Single and paired changes to a nanobody modelled against a Rhizobium DUF1330 protein

The target was a DUF1330 domain-containing protein from Rhizobium.

Target sequence: MSAYFILEIHPDIKDQAIDDYLACISPDMTFHGGRVRSPGGKVQPVQGNREMNRLVIIEFRTVSIAREWYEEAKQANEGVARYRSLFACPAVIVAGMDG

Starting nanobody, numbered sequentially along the chain: QVQLQESGGGLVQPGGSLRLSCAASGFTYIELAMSWVRQAPGEGREWVSFINIEDGYIYYADSVKGRFTIARDNVKNTLYLLMDSLKSDDTAVYYCAKLVYLSTDDARTYWGQGTQVTVSS

Computed backbone of the complex, before any changes:
């Protein structure tokens, strides 16, 4: 079973801030079995008129683990000034095909 | 409900050693991982070390590698952190955390209340 945390990166956020965010959450993410599948790489638009932002994508075994990780990570880091903008970005958790 | 109780903290001189314990109680369906996390005043949380129970993977923060050892006693349901060569930078409240399934679709992380470690001359 799989689940994906997907974070839409606001255009004003610099690559270094994304890297710092990923480094900050990495031990907690790994404790919850998360694996980064996209670190906010370049977007190649293929259809539609909507401007598409870069995405951070993290895979987890289940929706419940992804949700538990997110709540812990938010509680631990949301007040830290360096990461506040990342925690304001839109994000979702979606179930994968096995889940 | 799972409850975690840390113990073994205290005041120690630089270069000293301590052993922290985290006794776990309560019923779970599947245990996934256990960890030590520390927080100094005015600082964010730092993941010190953890054990993934399923595959045995062990993580150590770079700041503690070679000085700290995590160990688990399955019979006593207790997690340990053996801390050697302590430095003033190790001063913090140390929390135990445990990731479990309560049921097939209900994952939870439980936290203890913390134990204070103070390294001071």
């Amino acid at each position: 079973m799989s689940a994906y945390f997907i974070l839409e990166i606001h255009p004003d956020i610099k690559d270094q801030a994304i890297d710092d965010y990923l480094a900050c959450i990495s031990p907690d993410m790994t404790f919850h079995g998360g694996r980064v599948r996209s670190p906010g790489g370049k977007v190649q638009p293929v259809q539609g008129n909507r401007e598409m932002n870069r995405l951070v994508i993290i895979e987890f075994r289940t929706v419940s683990i992804a949700r538990e990780w997110y709540e812990e990570a938010k509680q631990a880091n949301e007040g830290v000034a360096r990461y506040r903008s990342l925690f304001a970005c839109p994000a979702v958790i979606v179930a994968g095909m096995d889940g | 409900q799972v409850q975690l109780q840390e113990s073994g903290g205290g005041l120690v001189q630089p270069g000293g050693s301590l052993r922290l314990s985290c006794a776990a109680s309560g019923f779970t369906y599947i245990e996934l991982a256990m960890s030590w996390v520390r927080q100094a005043p005015g600082e964010g949380r730092e993941w010190v070390s953890f054990i993934n129970i399923e595959d045995g993977y062990i993580y150590y923060a770079d700041s503690v590698k070679g000085r700290f050892t995590i160990a688990r006693d399955n019979v006593k349901n207790t997690l340990y952190l053996l801390m050697d060569s302590l430095k003033s930078d190790d001063t913090a409240v140390y929390y135990c955390a445990k990731l479990v399934y309560l049921s097939t679709d209900d994952a939870r992380t439980y936290w203890g209340q913390g134990t204070q470690v103070t390294v001071s001359s």

All structures and outcomes here are computed predictions, plausible but not confirmed by experiment.

The first design, Y101L, was predicted to be neutral, and the starting nanobody remained the baseline. In CDR3, Tyr101 had made a hydrogen bond to target Thr62 and rested against target Ile65. Leucine, which has no hydroxyl, kept neither contact, but binder Tyr57 settled onto target Thr30 and may have offset the loss.

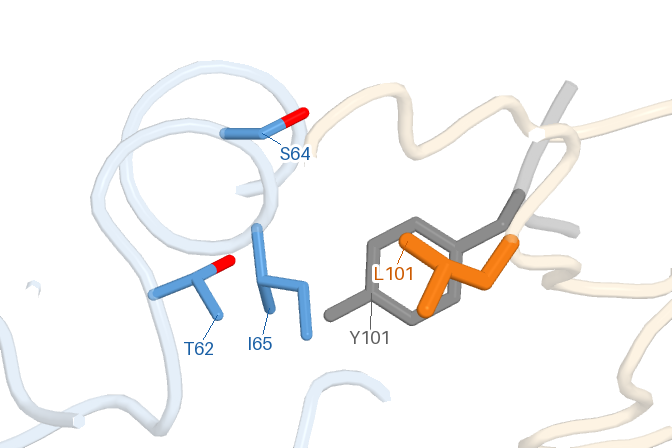
Y101L beside target Thr62, Ser64 and Ile65, with the old side chain in gray, the new one in orange and target residues in blue. Here and below, any dashes link polar atoms that lie close in one sampled model; the description keeps to bonds found in a majority of the models.

L99R+T104D ranked far worse. Both positions lay in CDR3, where Leu99 had nestled against target Phe31 and His32 and Thr104 had made no lasting contact. The variant could not be placed reliably on the target. A charge forced against an aromatic surface was a plausible cause, although the two changes were not separated.

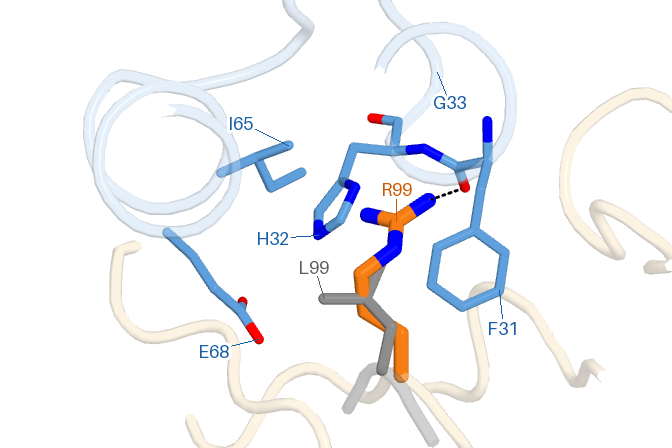
L99R with target Phe31, His32, Gly33, Ile65 and Glu68.

L32I, in CDR1, ranked about level with the baseline and was not kept. Isoleucine lay against target Ile65, which leucine had only grazed. Meanwhile, target Glu72 lost its salt bridge with binder Arg45 and its contact with binder Trp111, perhaps cancelling the gain.

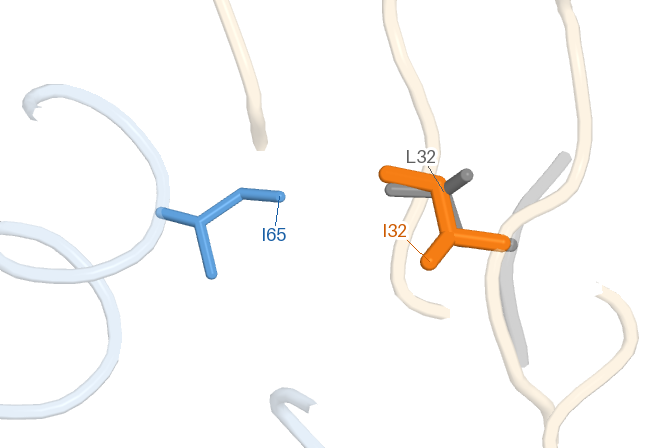
L32I next to target Ile65.

With R108K, predicted binding was essentially unchanged, and the baseline stood. Both positively charged side chains merely brushed target Glu68 from this CDR3 position, so there was apparently little to gain or lose.

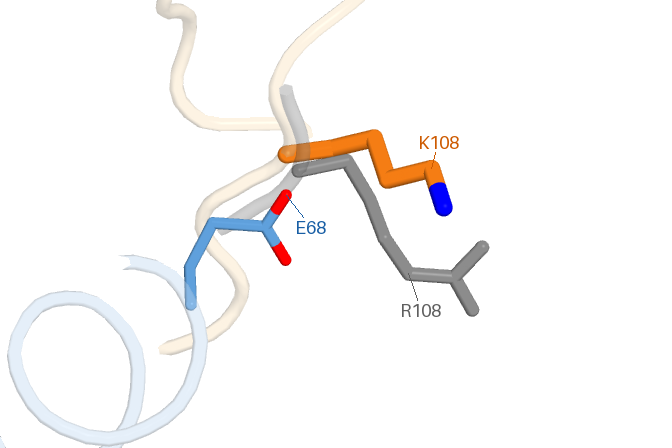
R108K next to target Glu68.

E54D was computed to be neutral and was set aside. The shorter acid in CDR2 preserved the salt bridge to target Arg61, suggesting that this pairing tolerated a small difference in reach.

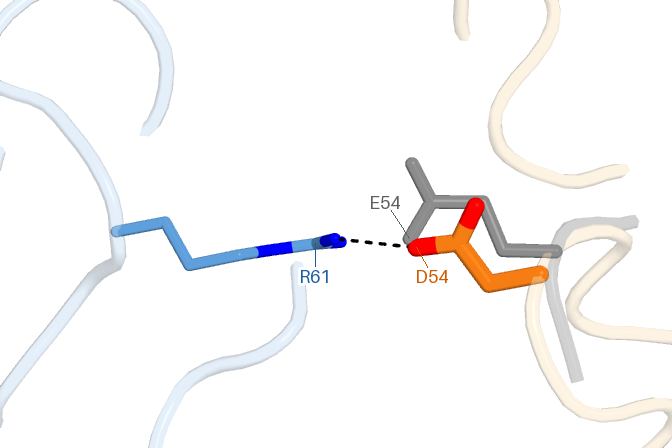
E54D beside target Arg61.

E54Q+A107N was predicted to be strongly deleterious. It removed the charge that had paired with target Arg61 and enlarged a CDR3 alanine that had fitted against target Ser64 and Ile65. No dependable arrangement of the complex emerged, and this design alone could not distinguish lost charge from crowding.

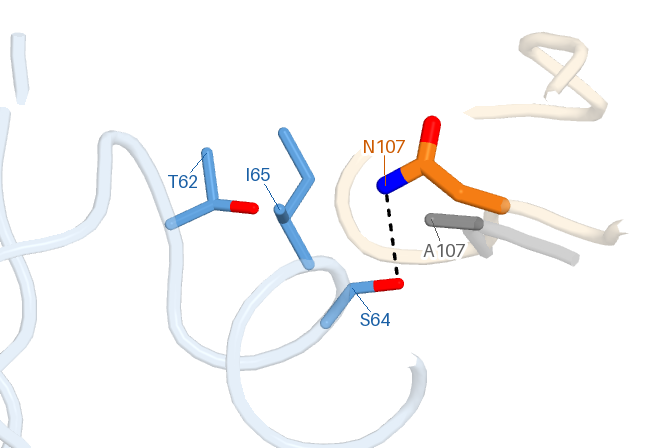
A107N with target Thr62, Ser64 and Ile65.

Y57W left the ranking much as it was and was not adopted. The broader ring lay against target Thr30, which the CDR2 tyrosine had only skimmed, but the added contact brought no evident advantage.

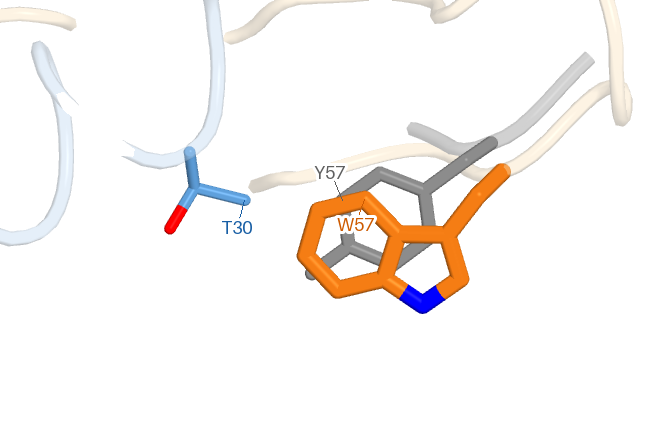
Y57W beside target Thr30.

N52R ranked better and became the baseline. Asn52 in CDR2 had made no persistent contact, whereas arginine formed a hydrogen bond to the backbone of target Thr30. Its length and hydrogen-bond donors suit an exposed carbonyl, which probably explained the gain. Binder Tyr57 also closed onto that threonine, while binder Thr109 lost its close fit against target Glu68.

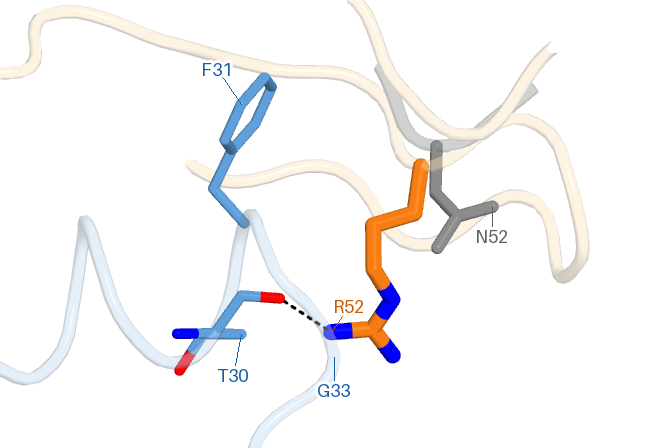
N52R with target Thr30, Phe31 and Gly33.

Against this new baseline, predicted binding was much weaker for Y59L+T109H. Tyr59 in CDR2 had covered target Pro27, and Thr109 in CDR3 had made hydrogen bonds to target Glu72 and, through its own backbone, to target Glu68. The variant's position on the target was uncertain. Either the loss of a ring against proline or the bulk of histidine could have been responsible.

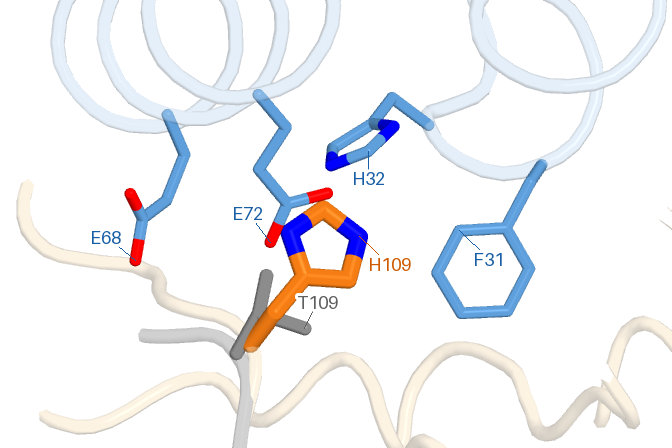
T109H, with the variant laid onto the earlier design's pose, near target Phe31, His32, Glu68 and Glu72.

I30S+V100I was computed to be unfavorable. Neither position 30 in CDR1 nor position 100 in CDR3 engaged the target steadily, before or after. Yet binder Tyr101 lost its hydrogen bond to target Thr62, and binder Ala107 parted from target Ser64, which suggested an indirect effect on loop shape.

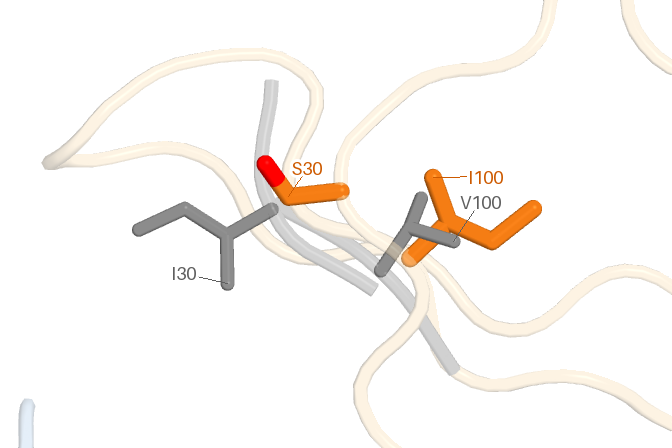
I30S+V100I, with no target residue near enough to be drawn.

A97T+T109N was predicted to be beneficial, and both CDR3 changes joined N52R in the baseline. Thr97 lightly touched target Phe31, where alanine had made no steady contact. Asn109 retained the hydrogen bonds to target Glu68 and Glu72 and now fitted against target Phe31 and Glu68 as well as Glu72. Binder Leu99 also gained contact with target Ile65. A snugger fit that preserved the polar bonds was the likely benefit, but neither change could be credited alone.

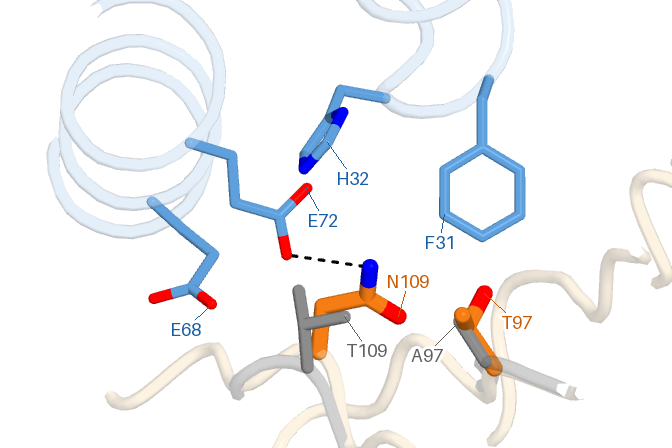
A97T+T109N with target Phe31, His32, Glu68 and Glu72.

A107Y+N109M ranked far worse, and the model found no convincing way to seat it. Tyrosine put a large ring where binder Ala107 had met target Ser64 and Ile65, while methionine removed the amide beside target Glu68 and Glu72. Crowding, lost hydrogen bonding or both may have been at work.

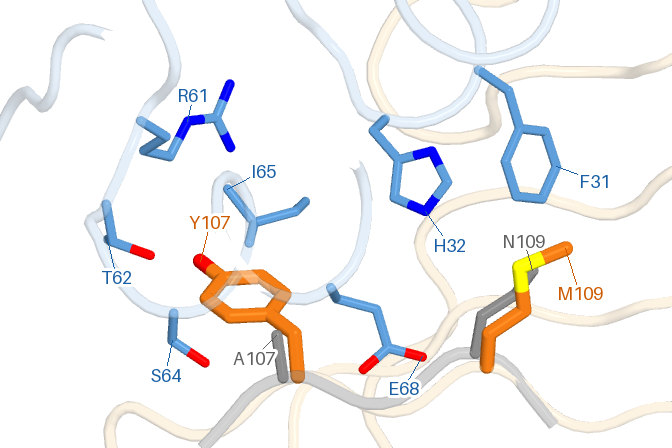
A107Y+N109M amid target Phe31, His32, Arg61, Thr62, Ser64, Ile65 and Glu68.

M34Q was predicted to be neutral and was not carried forward. Like methionine, glutamine at this CDR1 position made only glancing contact with target Phe31. A new contact between framework Trp47 of the binder and target Glu72 made no clear difference.

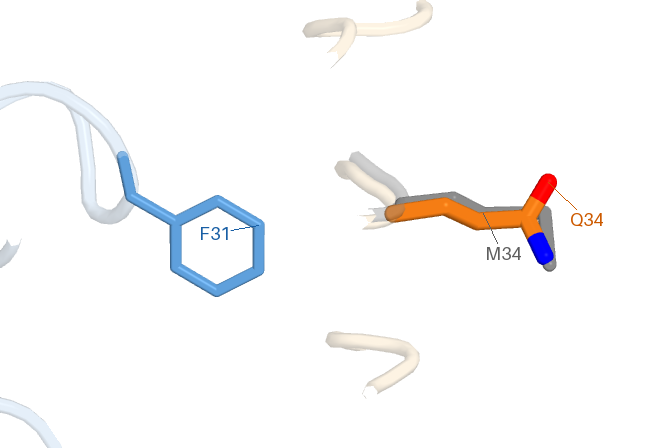
M34Q beside target Phe31.

For E54W, predicted binding was stronger, and the change entered the baseline. Binder position 54 gave up its salt bridge with target Arg61, and the indole lay against target Gly33 instead. Glycine leaves the backbone open to a flat ring, and covering it may have been worth more than an ion pair competing with water. In hindsight, this made A107N the likelier culprit in E54Q+A107N, without proving it.

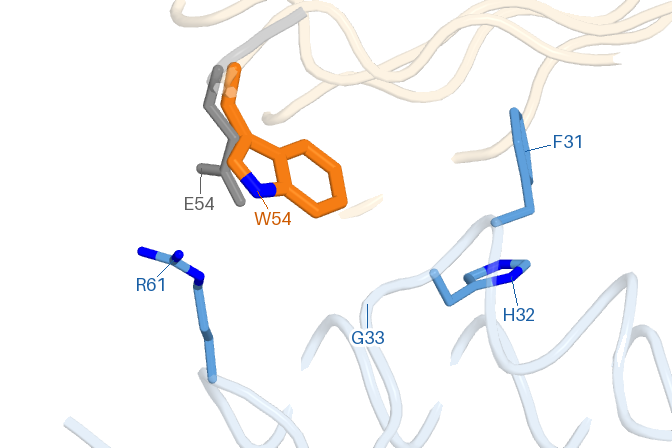
E54W with target Phe31, His32, Gly33 and Arg61.

L99V was computed to be highly unfavorable. Binder Leu99 had sat against target Phe31 and His32, and with valine the complex had no well-defined arrangement. Valine is also hydrophobic but is shorter and branches nearer the backbone, so this single change implied that leucine's reach and shape mattered, consistent with the outcome of L99R+T104D.

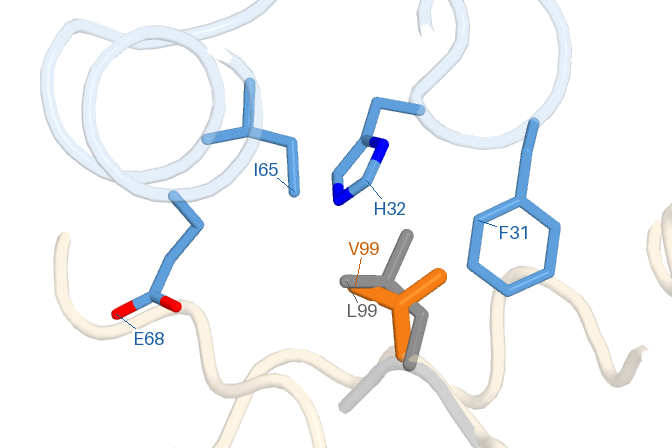
L99V with target Phe31, His32, Ile65 and Glu68.

M34W+D105K ranked far worse and yielded no trustworthy complex. Binder Met34 had only grazed target Phe31, as Asp105 in CDR3 had target Ser64, so the contacts did not explain the result. Extra bulk within the nanobody's fold or the charge reversal might have disturbed the loops.

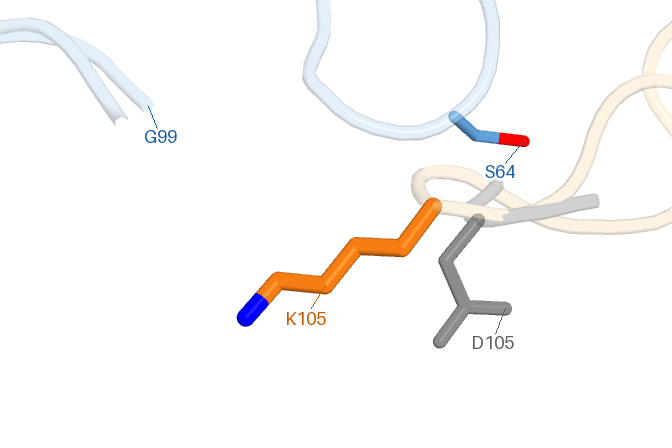
D105K near target Ser64 and Gly99.

The best design overall carried N52R+E54W+A97T+T109N. It ranked far better than the starting nanobody, and its interface was predicted with confidence.

Final sequence: QVQLQESGGGLVQPGGSLRLSCAASGFTYIELAMSWVRQAPGEGREWVSFIRIWDGYIYYADSVKGRFTIARDNVKNTLYLLMDSLKSDDTAVYYCTKLVYLSTDDARNYWGQGTQVTVSS

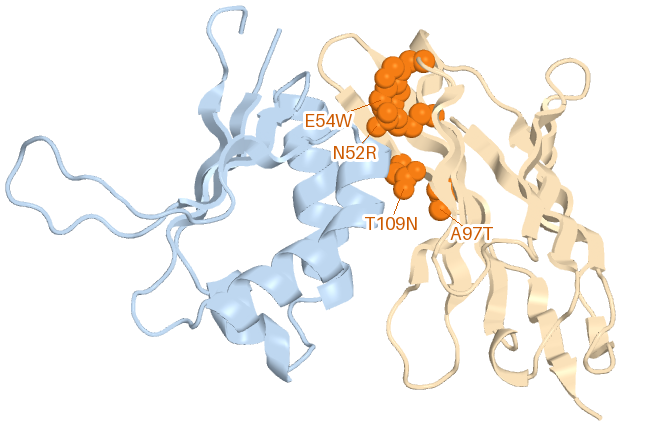
The final complex, with the target in pale blue, the binder in pale orange and the side chains that differ from the start as orange spheres.

For this target, the predictions favored a close, largely nonpolar enclosure of target Phe31, formed by binder Ala33, Ser35, Trp47, Phe50, Leu99 and Asn109, with leucine's shape particularly important at position 99. In CDR2 they favored a long hydrogen-bond donor at 52 for the backbone of target Thr30 and a broad aromatic ring at 54 over target Gly33, while Tyr59 stayed on target Pro27. Along the target's Ser64 to Glu72 stretch, the preferred binder had a small residue at 107, a compact polar one at 109 (introduced together with Thr97), and Trp111 against target Glu72.

The predictions argued against shortening binder Leu99 and, with less certainty because the changes came in pairs, against a charge at 99 or bulkier residues such as tyrosine at 107 and histidine or methionine at 109. The single changes tried at binder positions 32, 34, 57, 101 and 108 were tolerated but offered no predicted advantage, even when they added a contact.